User: What is this target, and where does the antibody Fv sit on it?

Target: MIQLDVYEQAGRIRRFTVRGHAGAGPAGRDIVCAAVSALVLNAINSCEVLLGCPLAVDDDGETLVCEVPAGTRDPEGVQLLLESMVFGVKQTADAHPRHVAVRTRSV

Starting design: VH: QVQLQQWGAGLLKPSETLSLTCAVYGGSFSGYLWSWIRQPPGKGLEWIGDIFNKGITNYNPSLKSRVTMSVDTSKNQFSLKVSSVTAADTAVYFCARDDREYGALDVWGKGTTVTVSS VL: QSVLTQPPSASGTPGQRVSISCSGSSSNIGRNNVWWYQQLPGTAPKLLIFDNDERPSGVPDRFSGSKSGTSASLAISGLRSEDEADYYCAADDNSLVAVVFGTGTKVTVL

Here is the predicted structure of the unmutated complex.
């Protein structure tokens, strides 16, 4: 099971984690894992390259942790890209409910 | 609060098809996995499978050749069929909700005792 | 068939702490969260712990869970006579694409 946990404060995404993710390269043959990985990496990389807003990322091969830094210069753009990622992962979870889960938590 | 009510025939002969239905009250039907679990007398729990929305199913590999699940979204009901039953299928059968926020089977029906005569 | 392994029984006197182990593999507990269920005699299972260590509303805080590697544990502190029940762990198994349950532990209050 691939699990995306989204941590919100006042309705804004501040942090998310992805478990069951094997990093940027393929670790297995699972098409669902590749789809989630592409959505997550696209959001992270788009924040940095398209918005100039690098996110704080830590990936130990089992769990990816991503946080929005304090003082992010385009907080609305970052929020939109992260919401787009969550929307795409939720659609993947609806198509593969035993392979992908999405949870939202308040912090 | 969400409640599950289940029913079906409790006494079967070998080779018959087990058929159970579970109705969902007091909550949303969409967005959850709907599961069947069984417990043979004096034994542990065995997950049979689940169904999502309009018929995406996942079955326990040990049973999948004999198991069919279905939904009737107009009635907020889901159903289990187990074909070609034997005495080994004698158990209490539970329906349950898999809540994606908990990631767990959080609401259970009261169970239906099914006996397959030997 | 994959199952999670639990001791068949555990016992204690009122007020004691009882722990129940749950042993799995890298395809289930090693990668996925653990749930715990309490089953009182003649009833359906009740969710006791989710996300390894979280309690649903209405579950007393004397029930606690933990996970390390491919193993999990349920602890019952301040044991009471109403805790006499069967206890099951559960997790998703990624290889089977299925839920797997533990073998069950009968807790007896002496």
């Amino acid at each position: 099971m691939i699990q995306l946990d989204v941590y919100e404060q006042a309705g804004r995404i501040r942090r998310f984690t992805v478990r069951g993710h094997a990093g940027a390269g393929p670790a297995g043959r699972d098409i669902v894992c590749a789809a989630v990985s592409a959505l997550v990496l696209n959001a992270i990389n788009s924040c940095e390259v398209l918005l100039g807003c690098p996110l704080a990322v830590d990936d130990d091969g089992e769990t990816l942790v991503c946080e929005v830094p304090a003082g992010t210069r385009d907080p609305e753009g970052v929020q939109l890209l992260l919401e787009s990622m969550v929307f795409g992962v939720k659609q993947t979870a609806d198509a593969h409910p035993r392979h992908v889960a999405v949870r939202t938590r308040s912090v | 609060q969400v409640q599950l009510q289940q029913w079906g025939a409790g006494l079967l002969k070998p080779s018959e098809t087990l058929s159970l239905t579970c109705a969902v009250y007091g909550g949303s039907f969409s967005g959850y996995l709907w599961s069947w679990i069984r417990q043979p007398p004096g034994k542990g729990l065995e997950w049979i499978g689940d169904i999502f929305n309009k018929g995406i199913t996942n079955y326990n590999p040990s049973l999948k050749s004999r198991v069919t699940m279905s939904v009737d979204t107009s009635k907020n009901q889901f159903s289990l069929k187990v074909s070609s039953v034997t005495a080994a299928d004698t158990a209490v059968y539970f329906c349950a909700r898999d809540d994606r926020e908990y990631g767990a089977l959080d609401v259970w029906g009261k169970g239906t005792t099914v006996t397959v005569s030997s | 068939q994959s199952v999670l392994t639990q001791p068949p029984s555990a016992s204690g006197t009122p007020g004691q702490r009882v722990s129940i182990s749950c042993s799995g593999s890298s395809s289930n507990i090693g990668r996925n969260n653990v749930w715990w269920y309490q089953q009182l005699p003649g009833t359906a299972p009740k969710l006791l712990i989710f996300d390894n260590d979280e309690r649903p509303s209405g579950v007393p805080d004397r029930f606690s869970g933990s996970k390390s590697g491919t193993s999990a544990s349920l602890a019952i502190s301040g044991l009471r006579s109403e805790d006499e029940a069967d206890y099951y762990c559960a997790a998703d198994d990624n290889s089977l694409v299925a839920v797997v349950f533990g073998t069950g532990t009968k807790v007896t209050v002496l």

Model: The target is the ribosomal processing cysteine protease Prp from Alicyclobacillaceae. The Fv covers helix residues D94 and A95, the loop carrying P97 and R98, the following strand with R103 and R105, and the nearby M1.

Heavy- and light-chain residues carry H: and L:, target residues have no prefix, and numbering is sequential along each chain. All structures and binding effects here are computed rather than measured, so they may be mistaken.

User: Is the H:Y102D/H:G103E/L:V99E mutant going to bind the target worse?

Model: Yes, it is predicted to bind worse than the start. Originally, H:Y102 makes a backbone hydrogen bond to R103, while H:G103 grazes R103 and L:V99 grazes R98. The mutant has no reliable pose, so placing acids near these arginines does not appear to be enough. The start remains the running best.

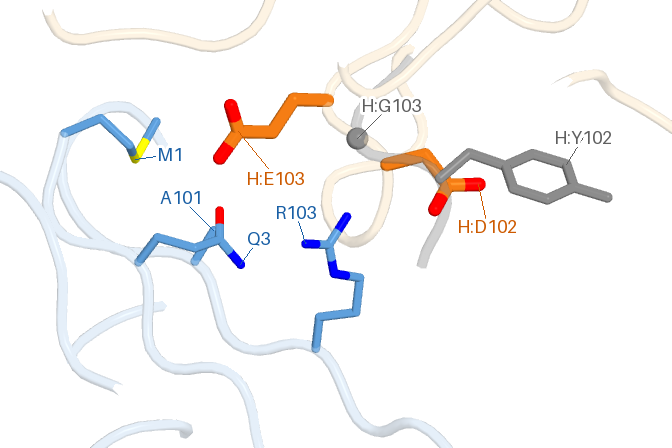
H:G103E and H:Y102D near M1, Q3, A101 and R103, with old side chains gray, new ones orange and target residues blue. These views use one predicted model apiece and draw its polar contacts as dashes; the text goes by what most predictions agree on, which may be fewer bonds.

User: Is binding preserved with H:G103D alone?

Model: No, predicted binding is reduced. Glycine lies just within reach of R103, and the aspartate mutant cannot be placed with confidence. A short, charged side chain may cost more to strip of water than it recovers here.

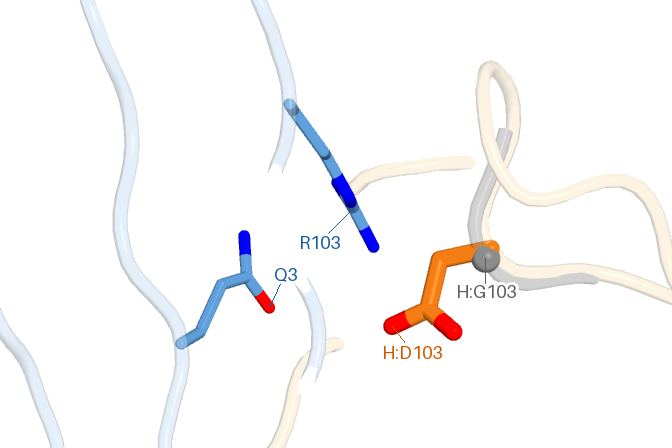
H:G103D laid onto the earlier design's pose, beside Q3 and R103.

User: How would you characterise the impact of H:F52N/H:E101Q/L:N94D on the bound state?

Model: The modelled bound state is stabilised, and this becomes the running best. In heavy CDR2, H:F52 packs against D94 and P97, whereas H:N52 hydrogen-bonds to the D94 backbone. In heavy CDR3, H:E101 only skims the strand, whereas H:Q101 makes a backbone hydrogen bond to R103. In light CDR3, L:D94 keeps the asparagine's bond to the M1 backbone, and its charge adds a salt bridge with R29.

Elsewhere, H:K54 gains a salt bridge with D94, L:D92 meets M1 and L:V97 meets H99. The three mutations arrive together, so none can take sole credit.

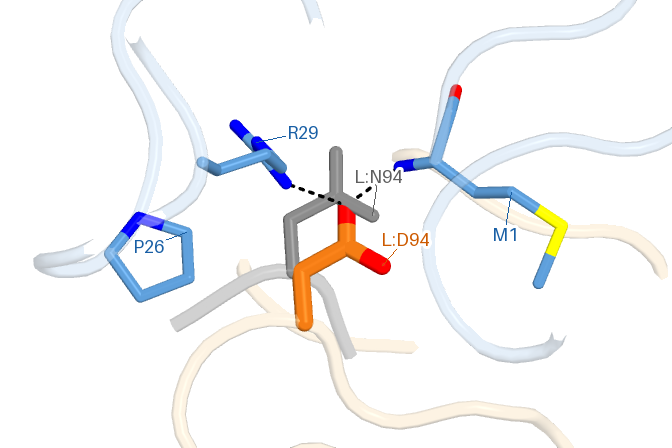
L:N94D with M1, P26 and R29.

User: Is binding gained or reduced with H:L33F?

Model: Greatly reduced, according to the prediction. H:L33, in heavy CDR1, rests against P97, and with phenylalanine no dependable pose emerges. The space beside the proline probably fits a leucine but not a larger, rigid ring.

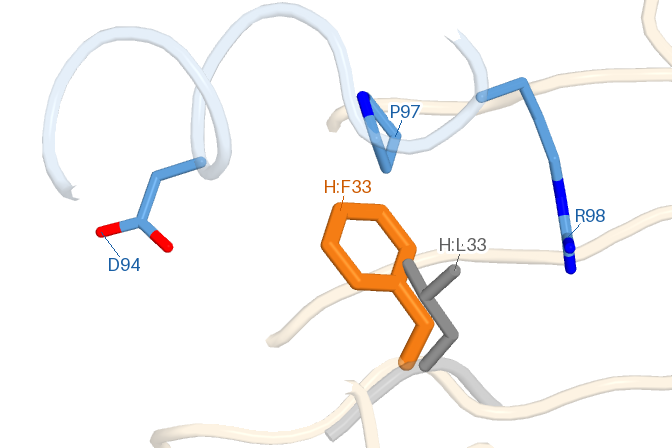
H:L33F with D94, P97 and R98.

User: What is the expected affinity change for H:N52Y?

Model: A decrease is expected. Tyrosine hydrogen-bonds to D94 and lies against D94 and P97, replacing the asparagine's bond to the D94 backbone. L:V97 also loses its packing with R98. The compact amide may let the rest of the interface seat better.

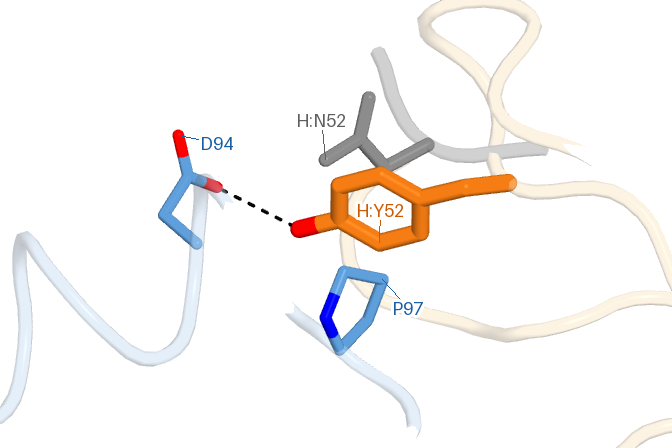
H:N52Y beside D94 and P97.

User: Is H:D50I/H:I56M/L:N32Y going to bind worse?

Model: Yes, far worse in the prediction. In the running best, H:D50 forms a salt bridge with R98, H:I56 leans on P97 and L:N32 brushes M1. The mutant's placement is uncertain. Removing a charge partner of R98 is a plausible cause, though that mutation is not isolated.

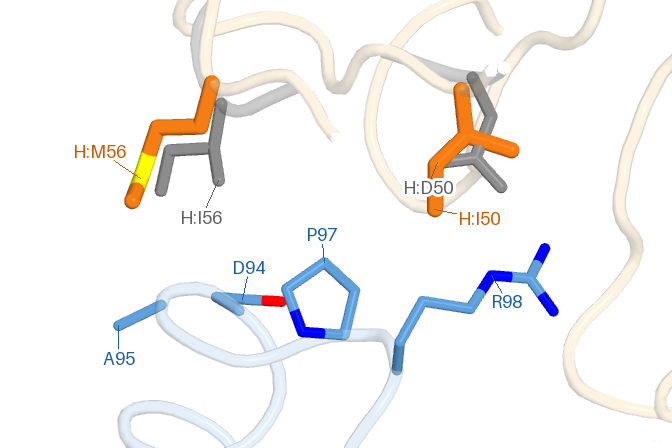
H:I56M and H:D50I laid onto the earlier design's pose, with D94, A95, P97 and R98.

User: Is binding preserved in H:N52K/H:I56V?

Model: No, it is predicted to fall. Valine keeps the isoleucine's contact with P97. Lysine trades the hydrogen bond to the D94 backbone for packing and a salt bridge with D94, but H:K54 loses its own bridge to that residue. The new charge pair seems merely to replace an existing one.

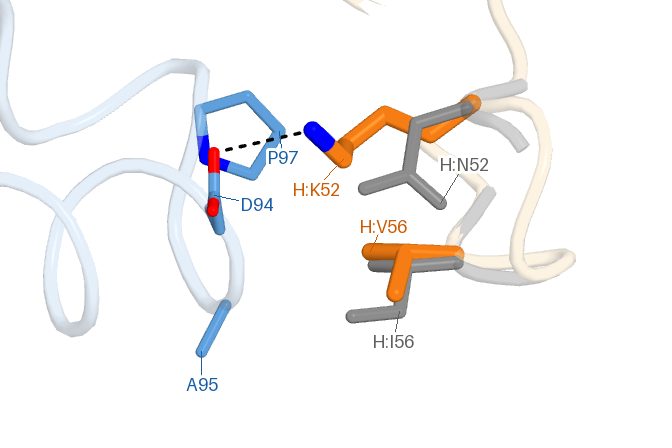
H:I56V and H:N52K with D94, A95 and P97.

User: What does H:R100F/H:Q101D do to the bound state?

Model: The computed bound state is strongly destabilised. Beforehand, H:R100 sits against A93 and hydrogen-bonds to its backbone, while H:Q101 makes its backbone bond to R103. Afterwards there is no trustworthy pose. Neither new side chain can donate a hydrogen bond, which may matter beside exposed target backbone.

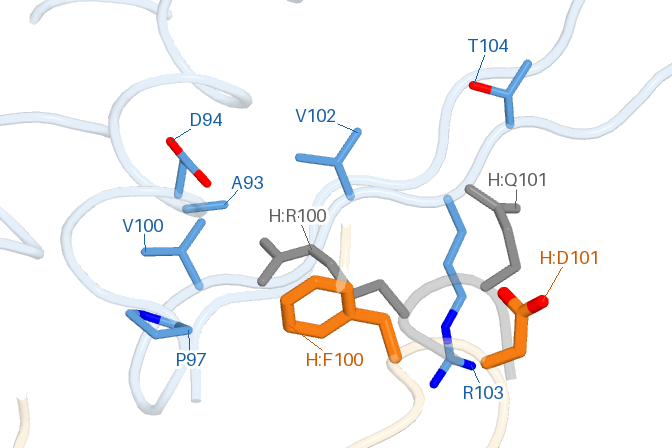
H:R100F and H:Q101D with A93, D94, P97, V100, V102, R103 and T104.

User: Is binding gained or reduced with H:Y102I?

Model: Predicted binding is gained, and H:Y102I joins the running best. The tyrosine's backbone hydrogen bond to R103 goes, and isoleucine hardly reaches that residue. However, neighbouring H:Q101 gains a hydrogen bond to the V102 backbone. The benefit may be indirect, with the β-branched isoleucine favouring a loop shape that presents the glutamine to the strand.

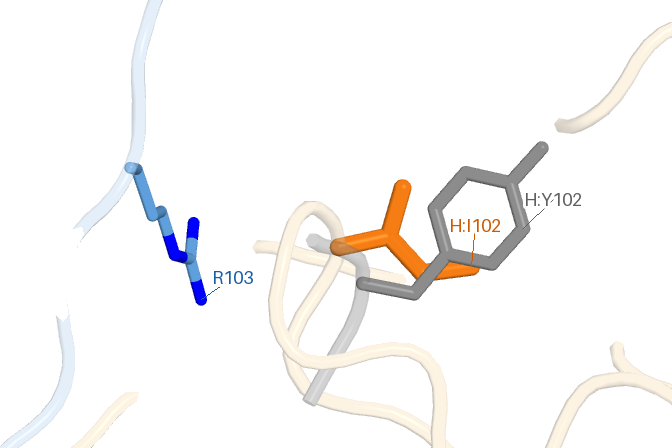
H:Y102I beside R103.

User: What affinity change is expected for H:N52K by itself?

Model: A predicted decrease. Lysine packs against D94 and P97 and forms a salt bridge with D94, but again gives up the bond to its backbone. This time H:K54 loses no bridge, so competition between the lysines cannot be the whole explanation. Losing the asparagine's short backbone contact fits both lysine mutants and the tyrosine.

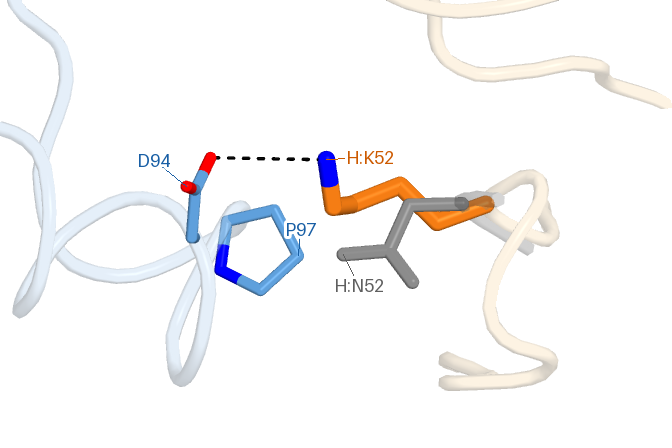
H:N52K beside D94 and P97.

User: Is H:R100W going to bind worse?

Model: Yes, it is modelled as far worse. In the running best, H:R100 lies near the like-charged R98, which looks unfavourable, yet the tryptophan mutant has no convincing pose. The contacts do not explain this loss.

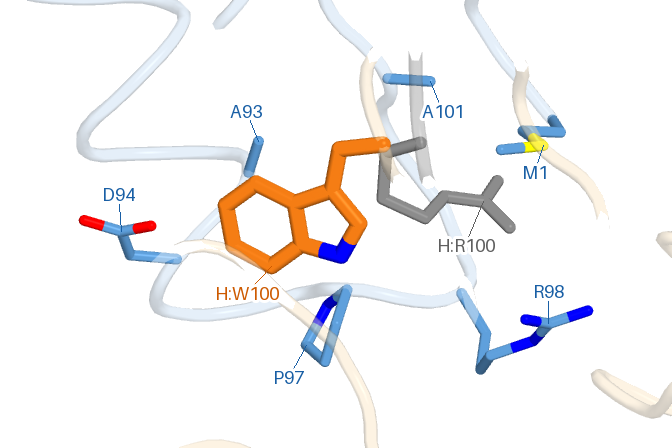
H:R100W with M1, A93, D94, P97, R98 and A101.

User: Does H:Q101F preserve binding?

Model: No, predicted binding drops sharply. H:Q101 hydrogen-bonds to the backbones of V102 and T104 and lies against R103, while phenylalanine only skims R103 and T104. Elsewhere, L:V97 picks up P26 and L:R31 approaches the like-charged R29. The strand probably needs a hydrogen-bonding partner, which a phenyl ring cannot supply.

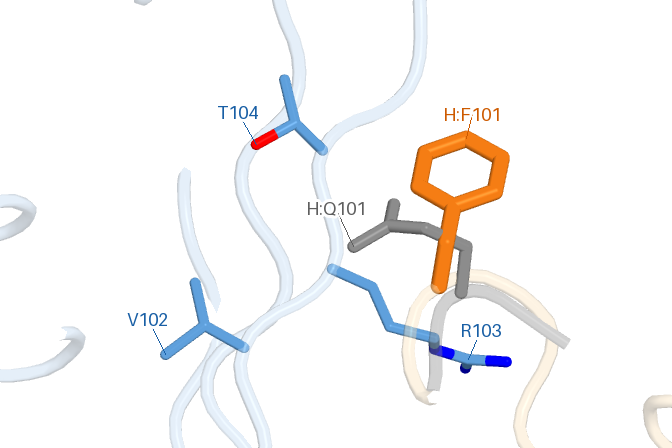
H:Q101F with V102, R103 and T104.

User: How does H:I56F/H:G103L affect the bound state?

Model: It is predicted to be stabilised, and both mutations enter the running best. H:F56 keeps the isoleucine's packing with A95 and P97 and extends it to D94. Where glycine scarcely meets R103, H:L103 rests on Q3, A101 and R103. Framework residue H:W47 gains contact with R98 as L:V97 loses it, and H:R100 bonds to the P97 backbone. Both larger, nonpolar side chains plausibly fill spare space, but their contributions cannot be separated.

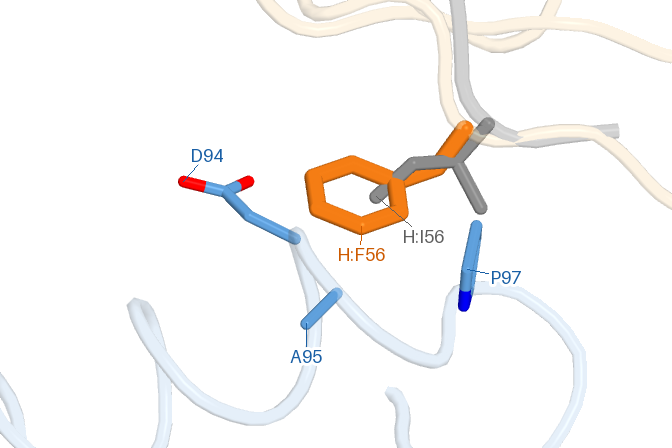
H:I56F with D94, A95 and P97.

User: Is binding gained or reduced with H:R100E/L:V97E?

Model: Computed binding is greatly reduced. H:E100 removes the like-charge pairing with R98, but loses the hydrogen bond to the P97 backbone and only brushes V102 and R103. L:E97 keeps the valine's packing with H99 and adds a hydrogen bond to it. H:N58 now bonds to the P97 backbone and L:V99 meets R98. These gains apparently cannot replace the arginine, although L:V97E may share the blame.

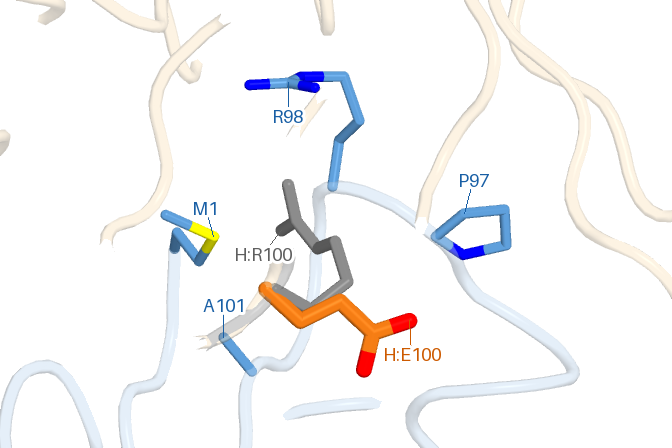
H:R100E with M1, P97, R98 and A101.

User: What is the expected affinity change for H:K54G/H:Q101D/H:L103S?

Model: A large decrease is expected. Glycine gives up the packing and salt bridge of H:K54 with D94. Aspartate loses the glutamine's hydrogen bonds along V102, T104 and R105, and serine reduces the leucine's packing to a faint contact with R103. The H:W47 contact with R98 and the H:R100 bond to P97 also go, though L:V97 regains R98. All three side chains shrink, probably leaving them short of their partners.

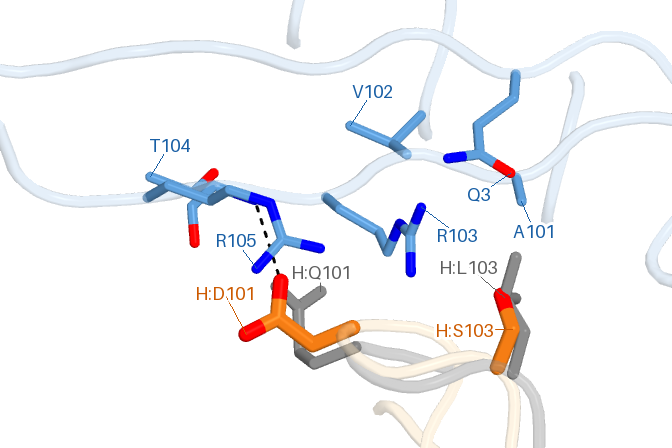
H:Q101D and H:L103S with Q3 and the strand from A101 to R105.

User: Is H:L103Y going to bind worse?

Model: Yes, predicted binding is far worse. Tyrosine keeps the leucine's partners, Q3, A101 and R103, and also reaches M1. However, L:D92 loses its packing with M1, and H:R100 loses its bond to the P97 backbone. The bigger ring may make its extra contact by displacing its neighbours.

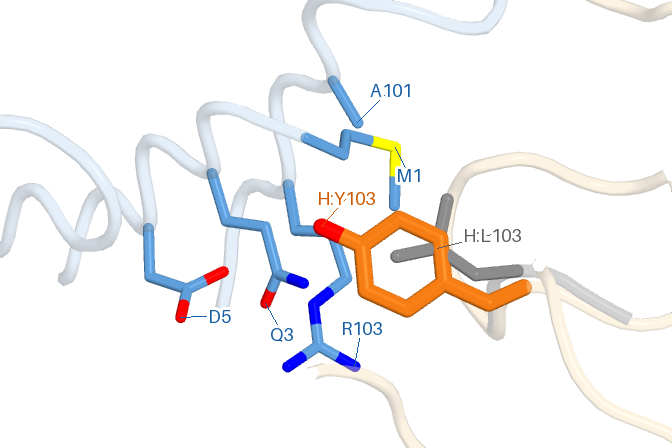
H:L103Y with M1, Q3, D5, A101 and R103.

User: Is binding preserved in H:N52S/H:R100L/H:L103D?

Model: No, it is predicted to be much reduced. The replaced residues supply hydrogen bonds to the D94 and P97 backbones and packing across Q3, A101 and R103. The mutant cannot be placed reliably, so its contacts are unknown, but the result agrees with the other replacements of H:R100 and the other acids at H:103.

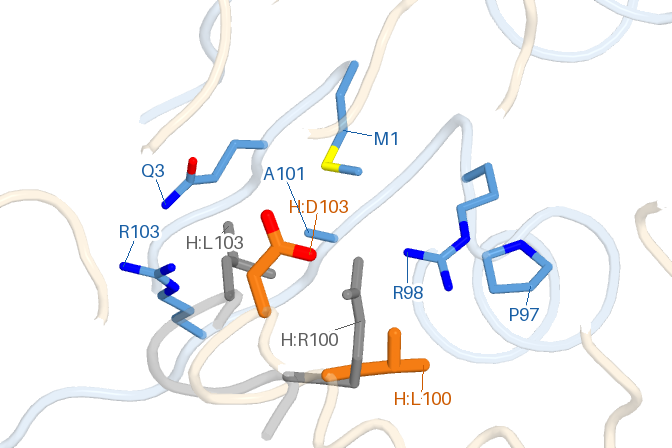
H:R100L and H:L103D with M1, Q3, P97, R98, A101 and R103.

User: Which design comes out best overall?

Model: The one carrying H:F52N/H:I56F/H:E101Q/H:Y102I/H:G103L/L:N94D. It is predicted to bind far better than the start, and its interface is modelled with confidence.

Its sequence: VH: QVQLQQWGAGLLKPSETLSLTCAVYGGSFSGYLWSWIRQPPGKGLEWIGDINNKGFTNYNPSLKSRVTMSVDTSKNQFSLKVSSVTAADTAVYFCARDDRQILALDVWGKGTTVTVSS VL: QSVLTQPPSASGTPGQRVSISCSGSSSNIGRNNVWWYQQLPGTAPKLLIFDNDERPSGVPDRFSGSKSGTSASLAISGLRSEDEADYYCAADDDSLVAVVFGTGTKVTVL

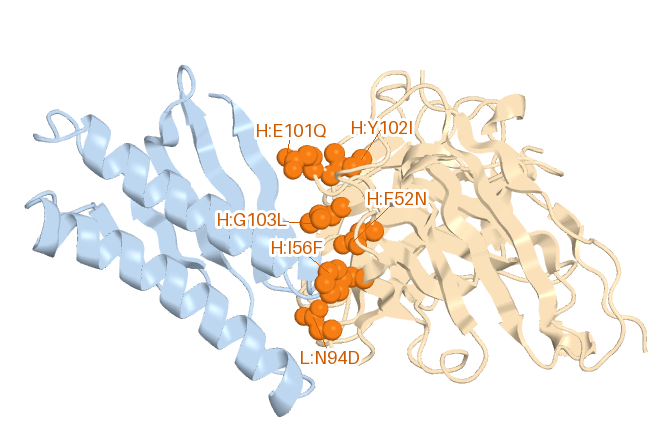
The whole final complex, with the target pale blue, the binder pale orange and side chains that differ from the start as orange spheres.

User: What does this target want from a binder?

Model: The predictions favour well-placed acids facing its arginines: H:D50, H:D98 and L:D92 around R98, L:D51 at R103 and L:D94 at R29. In the opposite direction, H:K54 pairs with D94. For the target's backbone they favour hydrogen-bond donors, with a compact asparagine at H:52, arginine at H:100 and glutamine at H:101.

They also favour nonpolar side chains of fitting size: H:L33 and H:F56 against P97, H:L103 across Q3, A101 and R103, and H:I102, which seems to help indirectly.

They disfavour aromatic replacements at H:33, H:100, H:101 and H:103, lysine or tyrosine at H:52, and acids at H:103. Mutants that put acids at H:100 or H:101, or remove H:D50 or H:K54, also fare poorly, though always alongside other mutations. An extra contact or salt bridge appears to be no advantage in itself, because the rest of the interface has to accommodate it.